Seeking a better nanobody for a Fusarium lectin

The target is a fucose-specific lectin from Fusarium: MTCTTSTPKDIASVQIDGKTYVFFVNKQDRLCYVHKTNDASLGDFSPKQIQLRSTKSDVKKPVQVKPGSQQIAAVAWVPKDKDGNPEKDQCQKNKWQIRVYSIGDENGRGYLQEACFGDDTKGDWTQGFLGSPDQKKEGHRRYVDDGSSLAAIGSRYQNLQVFVSGRGQNGLPKIEVHSYKDDHPDTWVNESIQEPLFTA

The starting binder is a nanobody, with both chains numbered sequentially: DVQLVESGGGVVQPGGSLRLSCVASGYIFSSYTMGWYRQAPGKEREKVAHITIDGRAYYADSAKGRFTISRDESKNTVYLQMNSLRPEDTAAYYCRALRPGTEESYWGQGTLVTVSS

Predicted complex (target, then binder):
């Protein structure tokens, strides 16, 4: 092998709608994935870059990741109705959703960004609220320290959490928790887990 | 194209009731969180209530106990039942559709509610 390829420093994966997705950042600092249908062999993966469709333009744009910040988290869920049953589309198939979180670049400062995919996106990835132009205009970016780790959980459209490791003002470890909740449809809320980390 | 049309506004005395309706067209209603917002003269627009895709309702403190939001998937309609109305509820009321977790949202043209004796 003569090329100077780098191994992805982080990966994330989900399984949903009969498919397995594996996400990574390539050497051009673009958010990418491979996927396969059913339980096909490992050699069936087909790599793609995530291309975000905007509501304001027909042009799709790659997800640019901050150089050196290859952290990824991903979550997938099947929406449920009030009775806890899977919601169905017009064809009686389960609805499904994927969210992918990565670190965007704002003049050398990292921030959380979000790519959305699902039964309702018609085959396109779309820009999530985190890392969106509207979030920037409002001054509500969720900045991330260099060297942080990410994790995510989610069970509903408005029950998502992204966990970001870091250090507090006093230099002690903490985890920032960014939550998208049912009662705050327009914004993410922030909280912090600290005391258990430094007393463990 | 998503279109939202509100109706049901009007003039009512304090203590009265009104039911606002918002009919949605041009999209899959079941993919949107629906909400009611209001704007009194000289004030900023504020949320009154919203209802998630799976039917969970949330209210501003000023509306809780008096207003009820609901959605009817078969009619692509969201409702705001307003009871025990007060002069402070006087405002233009707007319907909103938001695809959760995205920048994609749509607003109706508004319906005027006036509460006066």
């Amino acid at each position: 092998m003569t090329c100077t390829t780098s191994t992805p420093k982080d990966i994330a994966s989900v399984q949903i709608d009969g498919k397995t997705y594996v996400f990574f950042v390539n050497k051009q600092d673009r958010l990418c994935y491979v996927h396969k249908t059913n339980d096909a062999s490992l050699g069936d993966f087909s790599p793609k870059q995530i291309q975000l469709r905007s509501t304001k333009s027909d042009v799709k744009k790659p997800v640019q990741v901050k150089p050196g910040s290859q952290q990824i988290a991903a979550v997938a869920w099947v929406p449920k109705d009030k009775d806890g049953n899977p919601e169905k589309d017009q064809c009686q198939k389960n609805k499904w959703q994927i969210r992918v979180y990565s670190i965007g670049d704002e003049n050398g400062r990292g921030y959380l960004q979000e790519a959305c995919f699902g039964d309702d996106t018609k085959g396109d990835w779309t820009q999530g609220f985190l890392g969106s132009p509207d979030q920037k205009k409002e001054g509500h970016r969720r900045y991330v320290d260099d060297g942080s780790s990410l994790a995510a959980i989610g069970s509903r459209y408005q029950n998502l959490q992204v966990f970001v490791s870091g250090r507090g003002q006093n230099g002690l470890p903490k985890i920032e928790v960014h939550s998208y909740k049912d009662d705050h449809p327009d914004t993410w809320v922030n909280e912090s887990i600290q005391e258990p980390l430094f007393t463990a | 194209d998503v279109q939202l049309v509100e109706s049901g506004g009007g003039v009512v005395q304090p203590g009265g009731s009104l039911r606002l309706s918002c009919v949605a067209s041009g999209y899959i209603f079941s993919s949107y969180t629906m909400g009611w917002y209001r704007q009194a003269p000289g004030k900023e627009r504020e949320k009154v209530a919203h209802i998630t895709i799976d039917g969970r309702a949330y209210y501003a403190d000023s509306a809780k106990g008096r207003f009820t939001i609901s959605r009817d998937e078969s009619k692509n309609t969201v409702y705001l039942q307003m009871n025990s109305l007060r002069p402070e509820d006087t405002a233009a009321y707007y319907c909103r559709a938001l695809r959760p977790g995205t920048e994609e949202s749509y607003w109706g043209q508004g319906t005027l509610v006036t509460v006066s004796s």

Every structure and binding outcome here is a computed prediction, not a laboratory measurement.

What does T33I do in the binder's CDR1, where threonine hydrogen bonds to the target's Q158?

Prediction: The candidate binds more tightly in the model and becomes the running best. Isoleucine gives up that bond and only grazes the target's Y180, D182 and P185, while binder R56 now bonds to Q158. A nonpolar side chain may suit the nearby rings, though such light contact explains little.

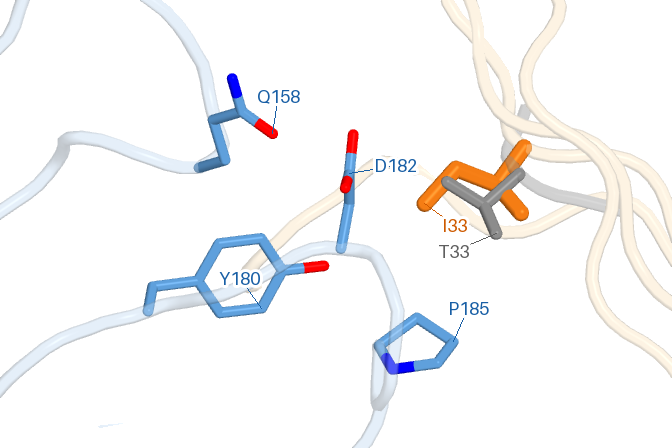
T33I beside target Q158, Y180, D182 and P185, with the old side chain gray, the new one orange and the target's residues blue. In every panel, a dashed line is a polar contact in that particular model; the discussion ignores those that don't recur across predictions.

What about G101S in CDR3, where the glycine backbone hydrogen bonds to target F129 and Y180?

Prediction: This is a far better predicted binder, and the substitution is kept. Serine preserves those backbone bonds, packs against Y180 and adds a hydrogen bond to the target's R99. A small hydroxyl side chain seems to fill spare room while finding a polar partner.

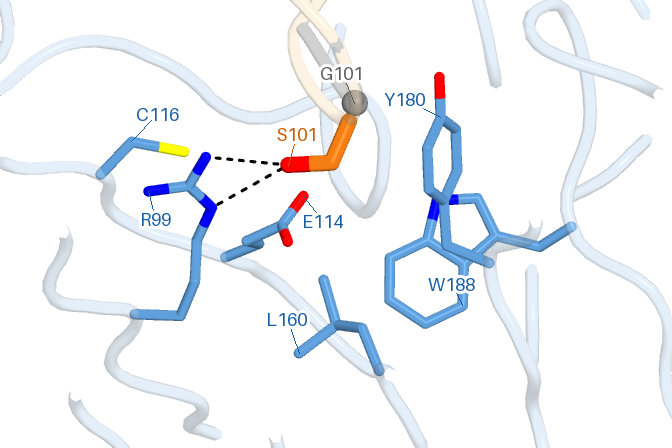
G101S among target R99, C116 and Y180.

How does L98Y fare in CDR3, where leucine rests against target P185?

Prediction: It comes out far behind in silico and is not kept. Tyrosine still lies against P185, but binder T102 loses its packing with target C116. The larger ring may disturb the loop in this particular pose.

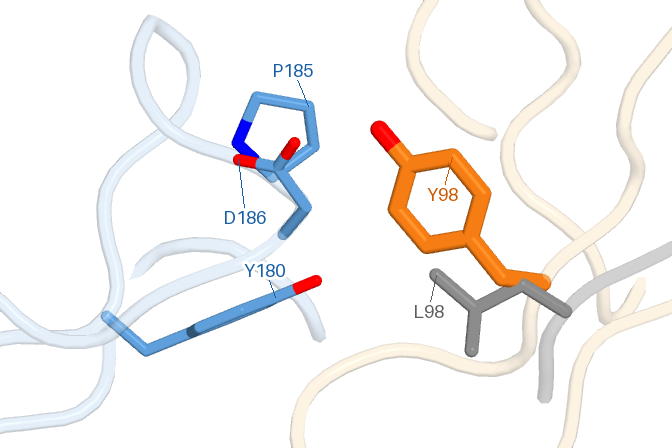
L98Y near target Y180, P185 and D186.

What if D54E, L98Y and E103D come together? In CDR2, D54 touches target D81, bonds to Q158 and sits near the like charge of D182. In CDR3, L98 rests on target P185, while E103 bonds to S54 and the Q127 backbone and packs against Q127 and S132.

Prediction: The candidate outperforms the running best in silico, and all three substitutions carry forward. The pose shifts. E54 forms a salt bridge with target R156, though it remains near D182. D103 lies against target G128 and F129 and bonds to S132, while Y98 only brushes the target. No single substitution can take the credit, but the cost of tyrosine at 98 evidently depends on its surroundings or is outweighed here.

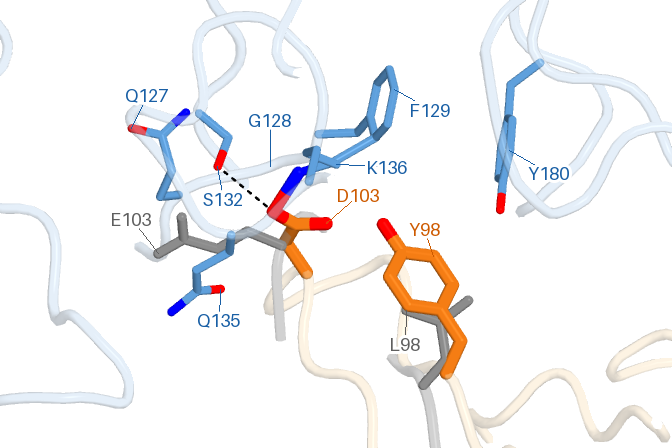
E103D and L98Y with target Q127, G128, F129, S132 and Y180.

What happens with R56V, P100I and S101L? In CDR2, R56 forms a salt bridge with target D182, close to the like charge of R156. In CDR3, P100 packs against target Y157 and Y180, and S101 now bonds to D120 and, through its backbone, T126.

Prediction: Binding is predicted to be much weaker, and the model cannot place the binder reliably. Losing a charge, a rigid proline and a hydroxyl could each contribute, but their effects cannot be separated.

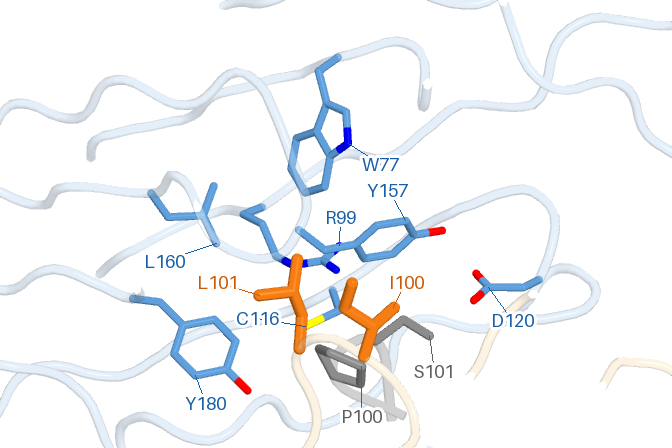
S101L and P100I laid onto the earlier pose, near target R99, D120, Y157 and Y180.

What does R96K do at the base of CDR3, where arginine forms a salt bridge with target D186?

Prediction: It is predicted to be tolerated, with no gain, so R96 stays. Lysine keeps the bridge, suggesting that positive charge matters more here than its exact shape. The binder's framework residues Y37 and K47 lose their packing on target D186 and P185 at no evident net cost.

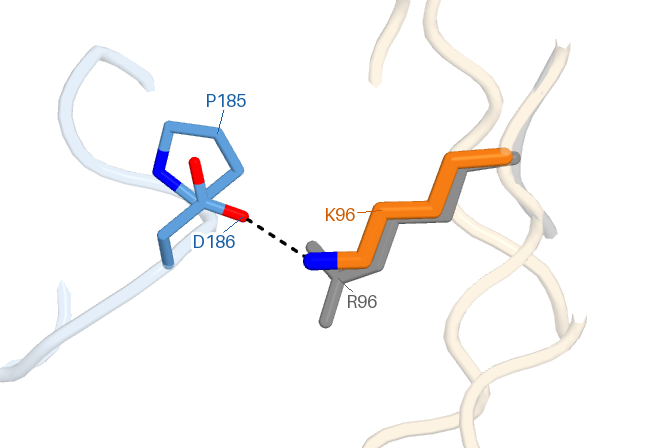
R96K beside target P185 and D186.

What about R99P in the binder's CDR3, where arginine only grazes target D120?

Prediction: The substitution is predicted to be severely damaging. Proline makes no lasting contact, and binder T102 comes away from target T126. Since arginine contributed little directly, the likelier cause is the backbone: proline restricts its angles and removes an amide hydrogen, right beside binder P100.

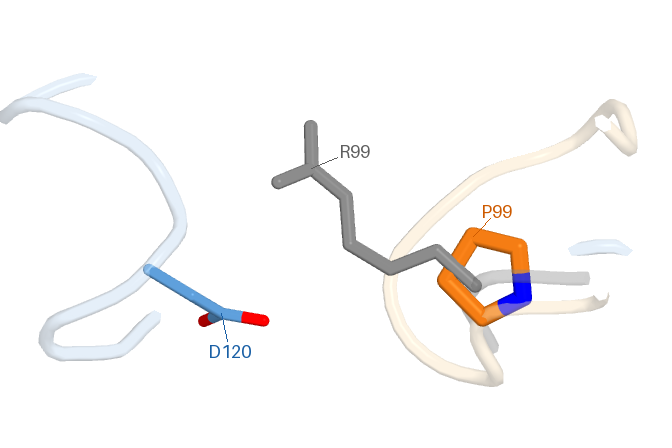
R99P near target D120.

How do S30A, S31F and D103S fare together? In CDR1, S30 bonds to target K95 and S31 brushes D120 and Y157. In CDR3, D103 lies against target G128 and F129 and bonds to S132.

Prediction: The candidate is a much poorer predicted binder. The pose moves, and F31 packs against target P79, K80, D81 and E87, while A30 scarcely reaches D81 and S103 has no stable partner. The new aromatic packing apparently cannot offset the lost polar contacts, although no substitution can be singled out.

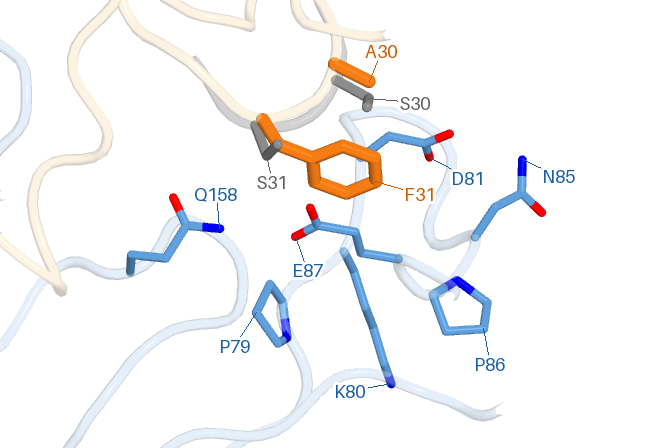
S31F and S30A, with the old binder laid onto the new pose, near target P79, K80, D81 and E87.

What does S101H do in place of the serine that bonds to target D120 and T126?

Prediction: It falls far behind in the prediction. Histidine packs among target W77, R99, Y157, L160 and Y180 and makes new hydrogen bonds, but binder Y37 loses its bond to target D186. Accommodating the ring may displace the rest of the interface, so more local contact need not help.

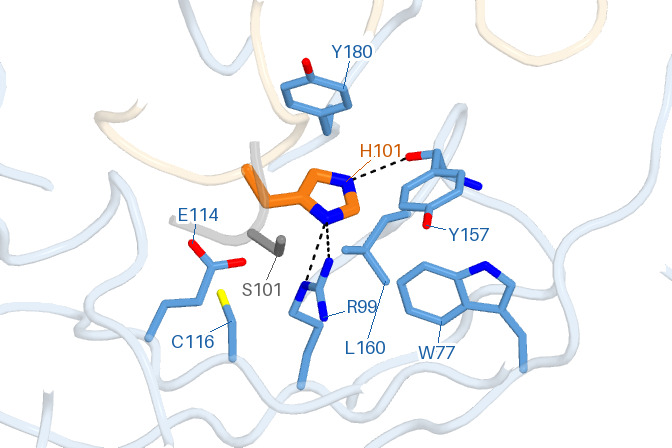
S101H, with the old binder laid onto the new pose, among target W77, R99, Y157, L160 and Y180.

What about H50E in CDR2, where histidine bonds to the backbone of target D182 and packs against D183 and P185?

Prediction: The candidate underperforms badly in silico, with no dependable binding arrangement. Glutamate would bring negative charge to a loop already carrying D182, D183 and D186, so repulsion is a plausible cause, along with loss of the ring.

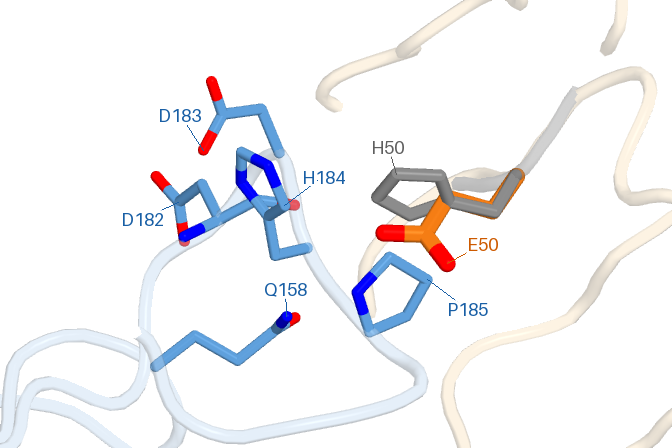
H50E laid onto the earlier pose, beside target D182, D183 and P185.

How does Y58V fare in CDR2, where tyrosine bonds to target D182 and lies against D182 and D183?

Prediction: It is predicted to bind far more weakly. Valine retains only the contact with D183. It probably falls short because it has neither the reach nor the hydroxyl to engage D182.

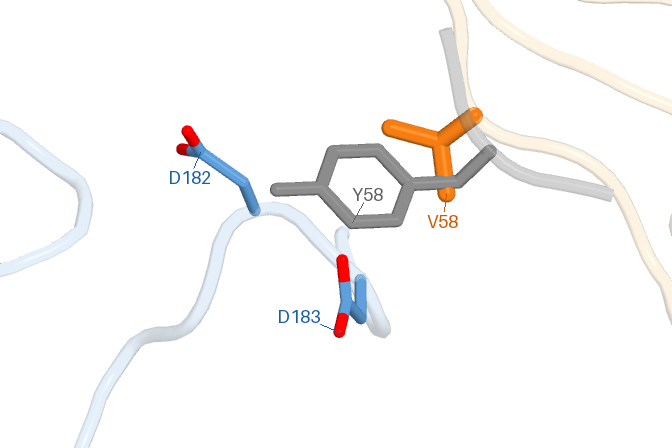
Y58V beside target D182 and D183.

What happens with P100Y, replacing the CDR3 proline that sits against target Y157 and Y180?

Prediction: This is a far poorer predicted binder. Tyrosine bonds to target E114, W188 and the F129 backbone and still touches Y180, but leaves Y157. Binder Y37 also loses its bond to target D186. The compact proline may hold a loop shape that the bulky ring disrupts.

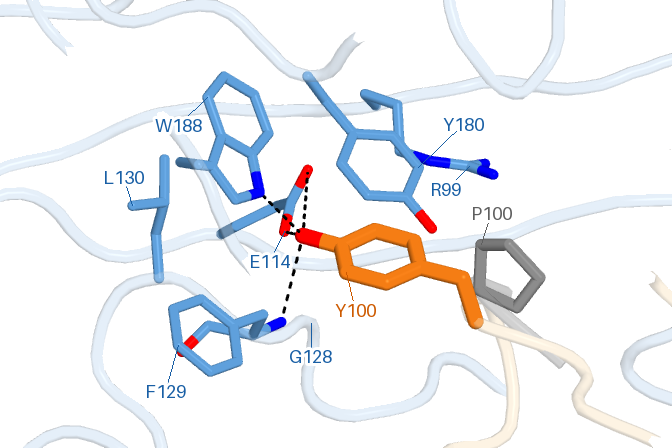
P100Y among target E114, F129, Y180 and W188.

What does S31T do in CDR1, where serine lightly touches target D120 and Y157?

Prediction: The candidate comes out level in silico, and S31 stays. Threonine packs against D120, and the binder's R99 gains a salt bridge to the same residue. The contacts do not explain why these additions bring no benefit.

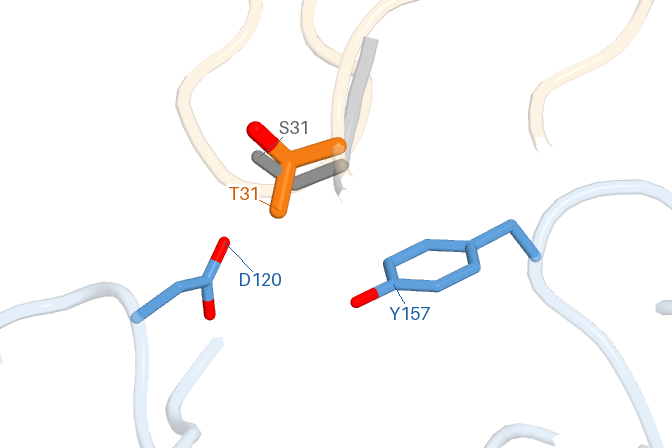
S31T near target D120 and Y157.

What about D103T, replacing the CDR3 aspartate that lies against target G128 and F129 and bonds to S132?

Prediction: It is predicted to be highly damaging. Threonine only skims target F129, S132 and D134, and binder Y37 lets go of target D186. Like the earlier serine, it lacks the carboxylate that seems to secure this side of the loop.

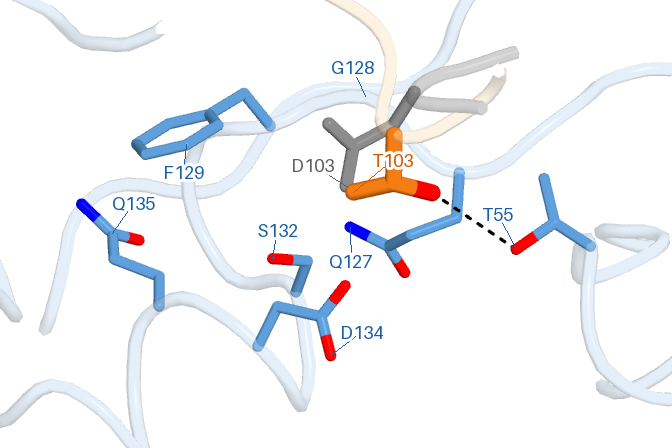
D103T near target G128, F129, S132 and D134.

How do R96H, Y98F and S101E fare together in CDR3? R96 pairs with target D186, Y98 brushes F129, Y180 and P185, and S101 bonds to D120 and T126.

Prediction: The candidate lands far behind in the model, which settles on no trustworthy pose. Mostly neutral histidine could weaken the D186 pairing, and glutamate could crowd or repel D120, but neither effect is isolated.

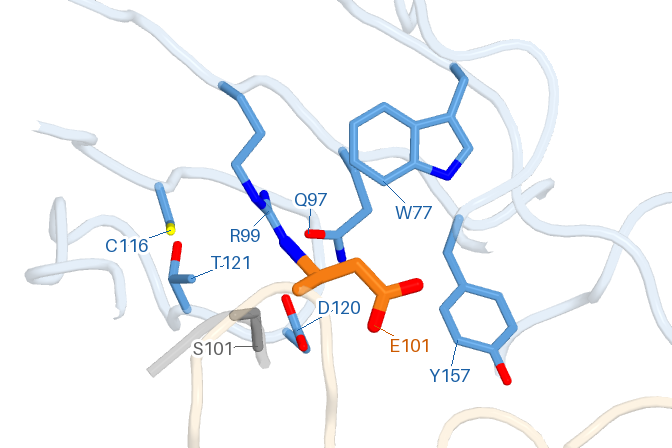
S101E among target Q97, R99, D120 and Y157.

What does S101D do alone, replacing the serine that bonds to target D120 and T126?

Prediction: Predicted binding is much weaker, again without a reliable pose. Aspartate would put like charge beside D120. Together with the leucine, histidine and glutamate candidates, this suggests a site with little tolerance for anything larger than serine.

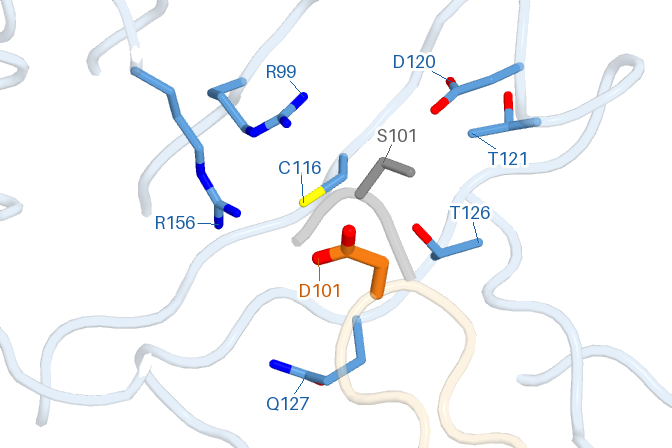
S101D near target R99, D120 and T126.

What about S30N in CDR1, where serine hydrogen bonds to target K95?

Prediction: Modelled binding is essentially unchanged, and S30 stays. Asparagine only grazes target E87, K95 and Y157, so the bond to K95 appears dispensable.

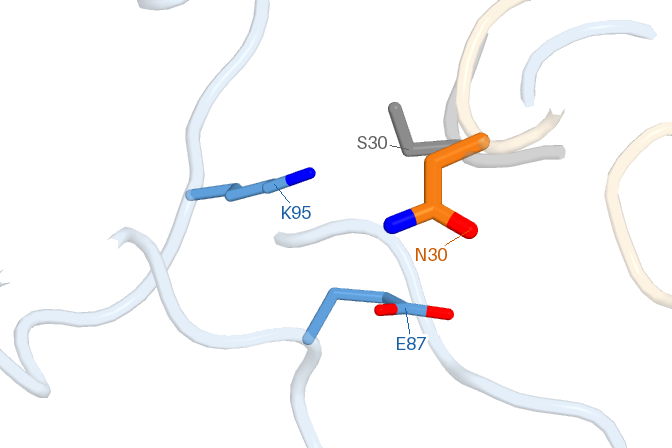
S30N near target E87 and K95.

The best design overall carries T33I, D54E, L98Y, G101S and E103D. It has a confidently modelled interface and is predicted to bind far more tightly than the start.

Its sequence is: DVQLVESGGGVVQPGGSLRLSCVASGYIFSSYIMGWYRQAPGKEREKVAHITIEGRAYYADSAKGRFTISRDESKNTVYLQMNSLRPEDTAAYYCRAYRPSTDESYWGQGTLVTVSS

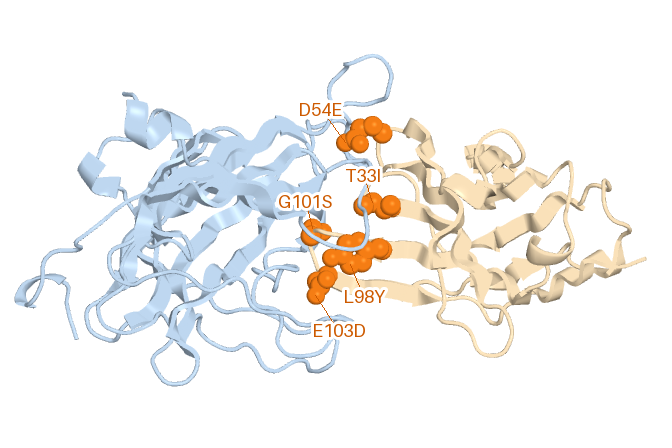
The whole final complex, with the target pale blue, the binder pale orange and the side chains that differ from the start as orange spheres.

The predictions favor a binder that meets the target's acidic D182 to D186 loop with hydrogen bonding rings and positive charge: H50, Y58, and arginine or lysine at 96. R56 also pairs with target D182, and E54 with target R156, though neither is tested alone. Isoleucine is preferred to threonine at binder position 33, beside target Q158 and Y180.

In CDR3, the predictions favor compact side chains: P100 against target Y157 and Y180, a small polar serine at 101 near D120, and aspartate at 103 beside G128, F129 and S132. Binder positions 30 and 31 accept modest polar changes, while tyrosine at 98 appears to depend on its context. The predictions argue against acid at 50 or 101, bulk at 100 or 101, proline at 99, and trimming away the polar groups of Y58 or D103.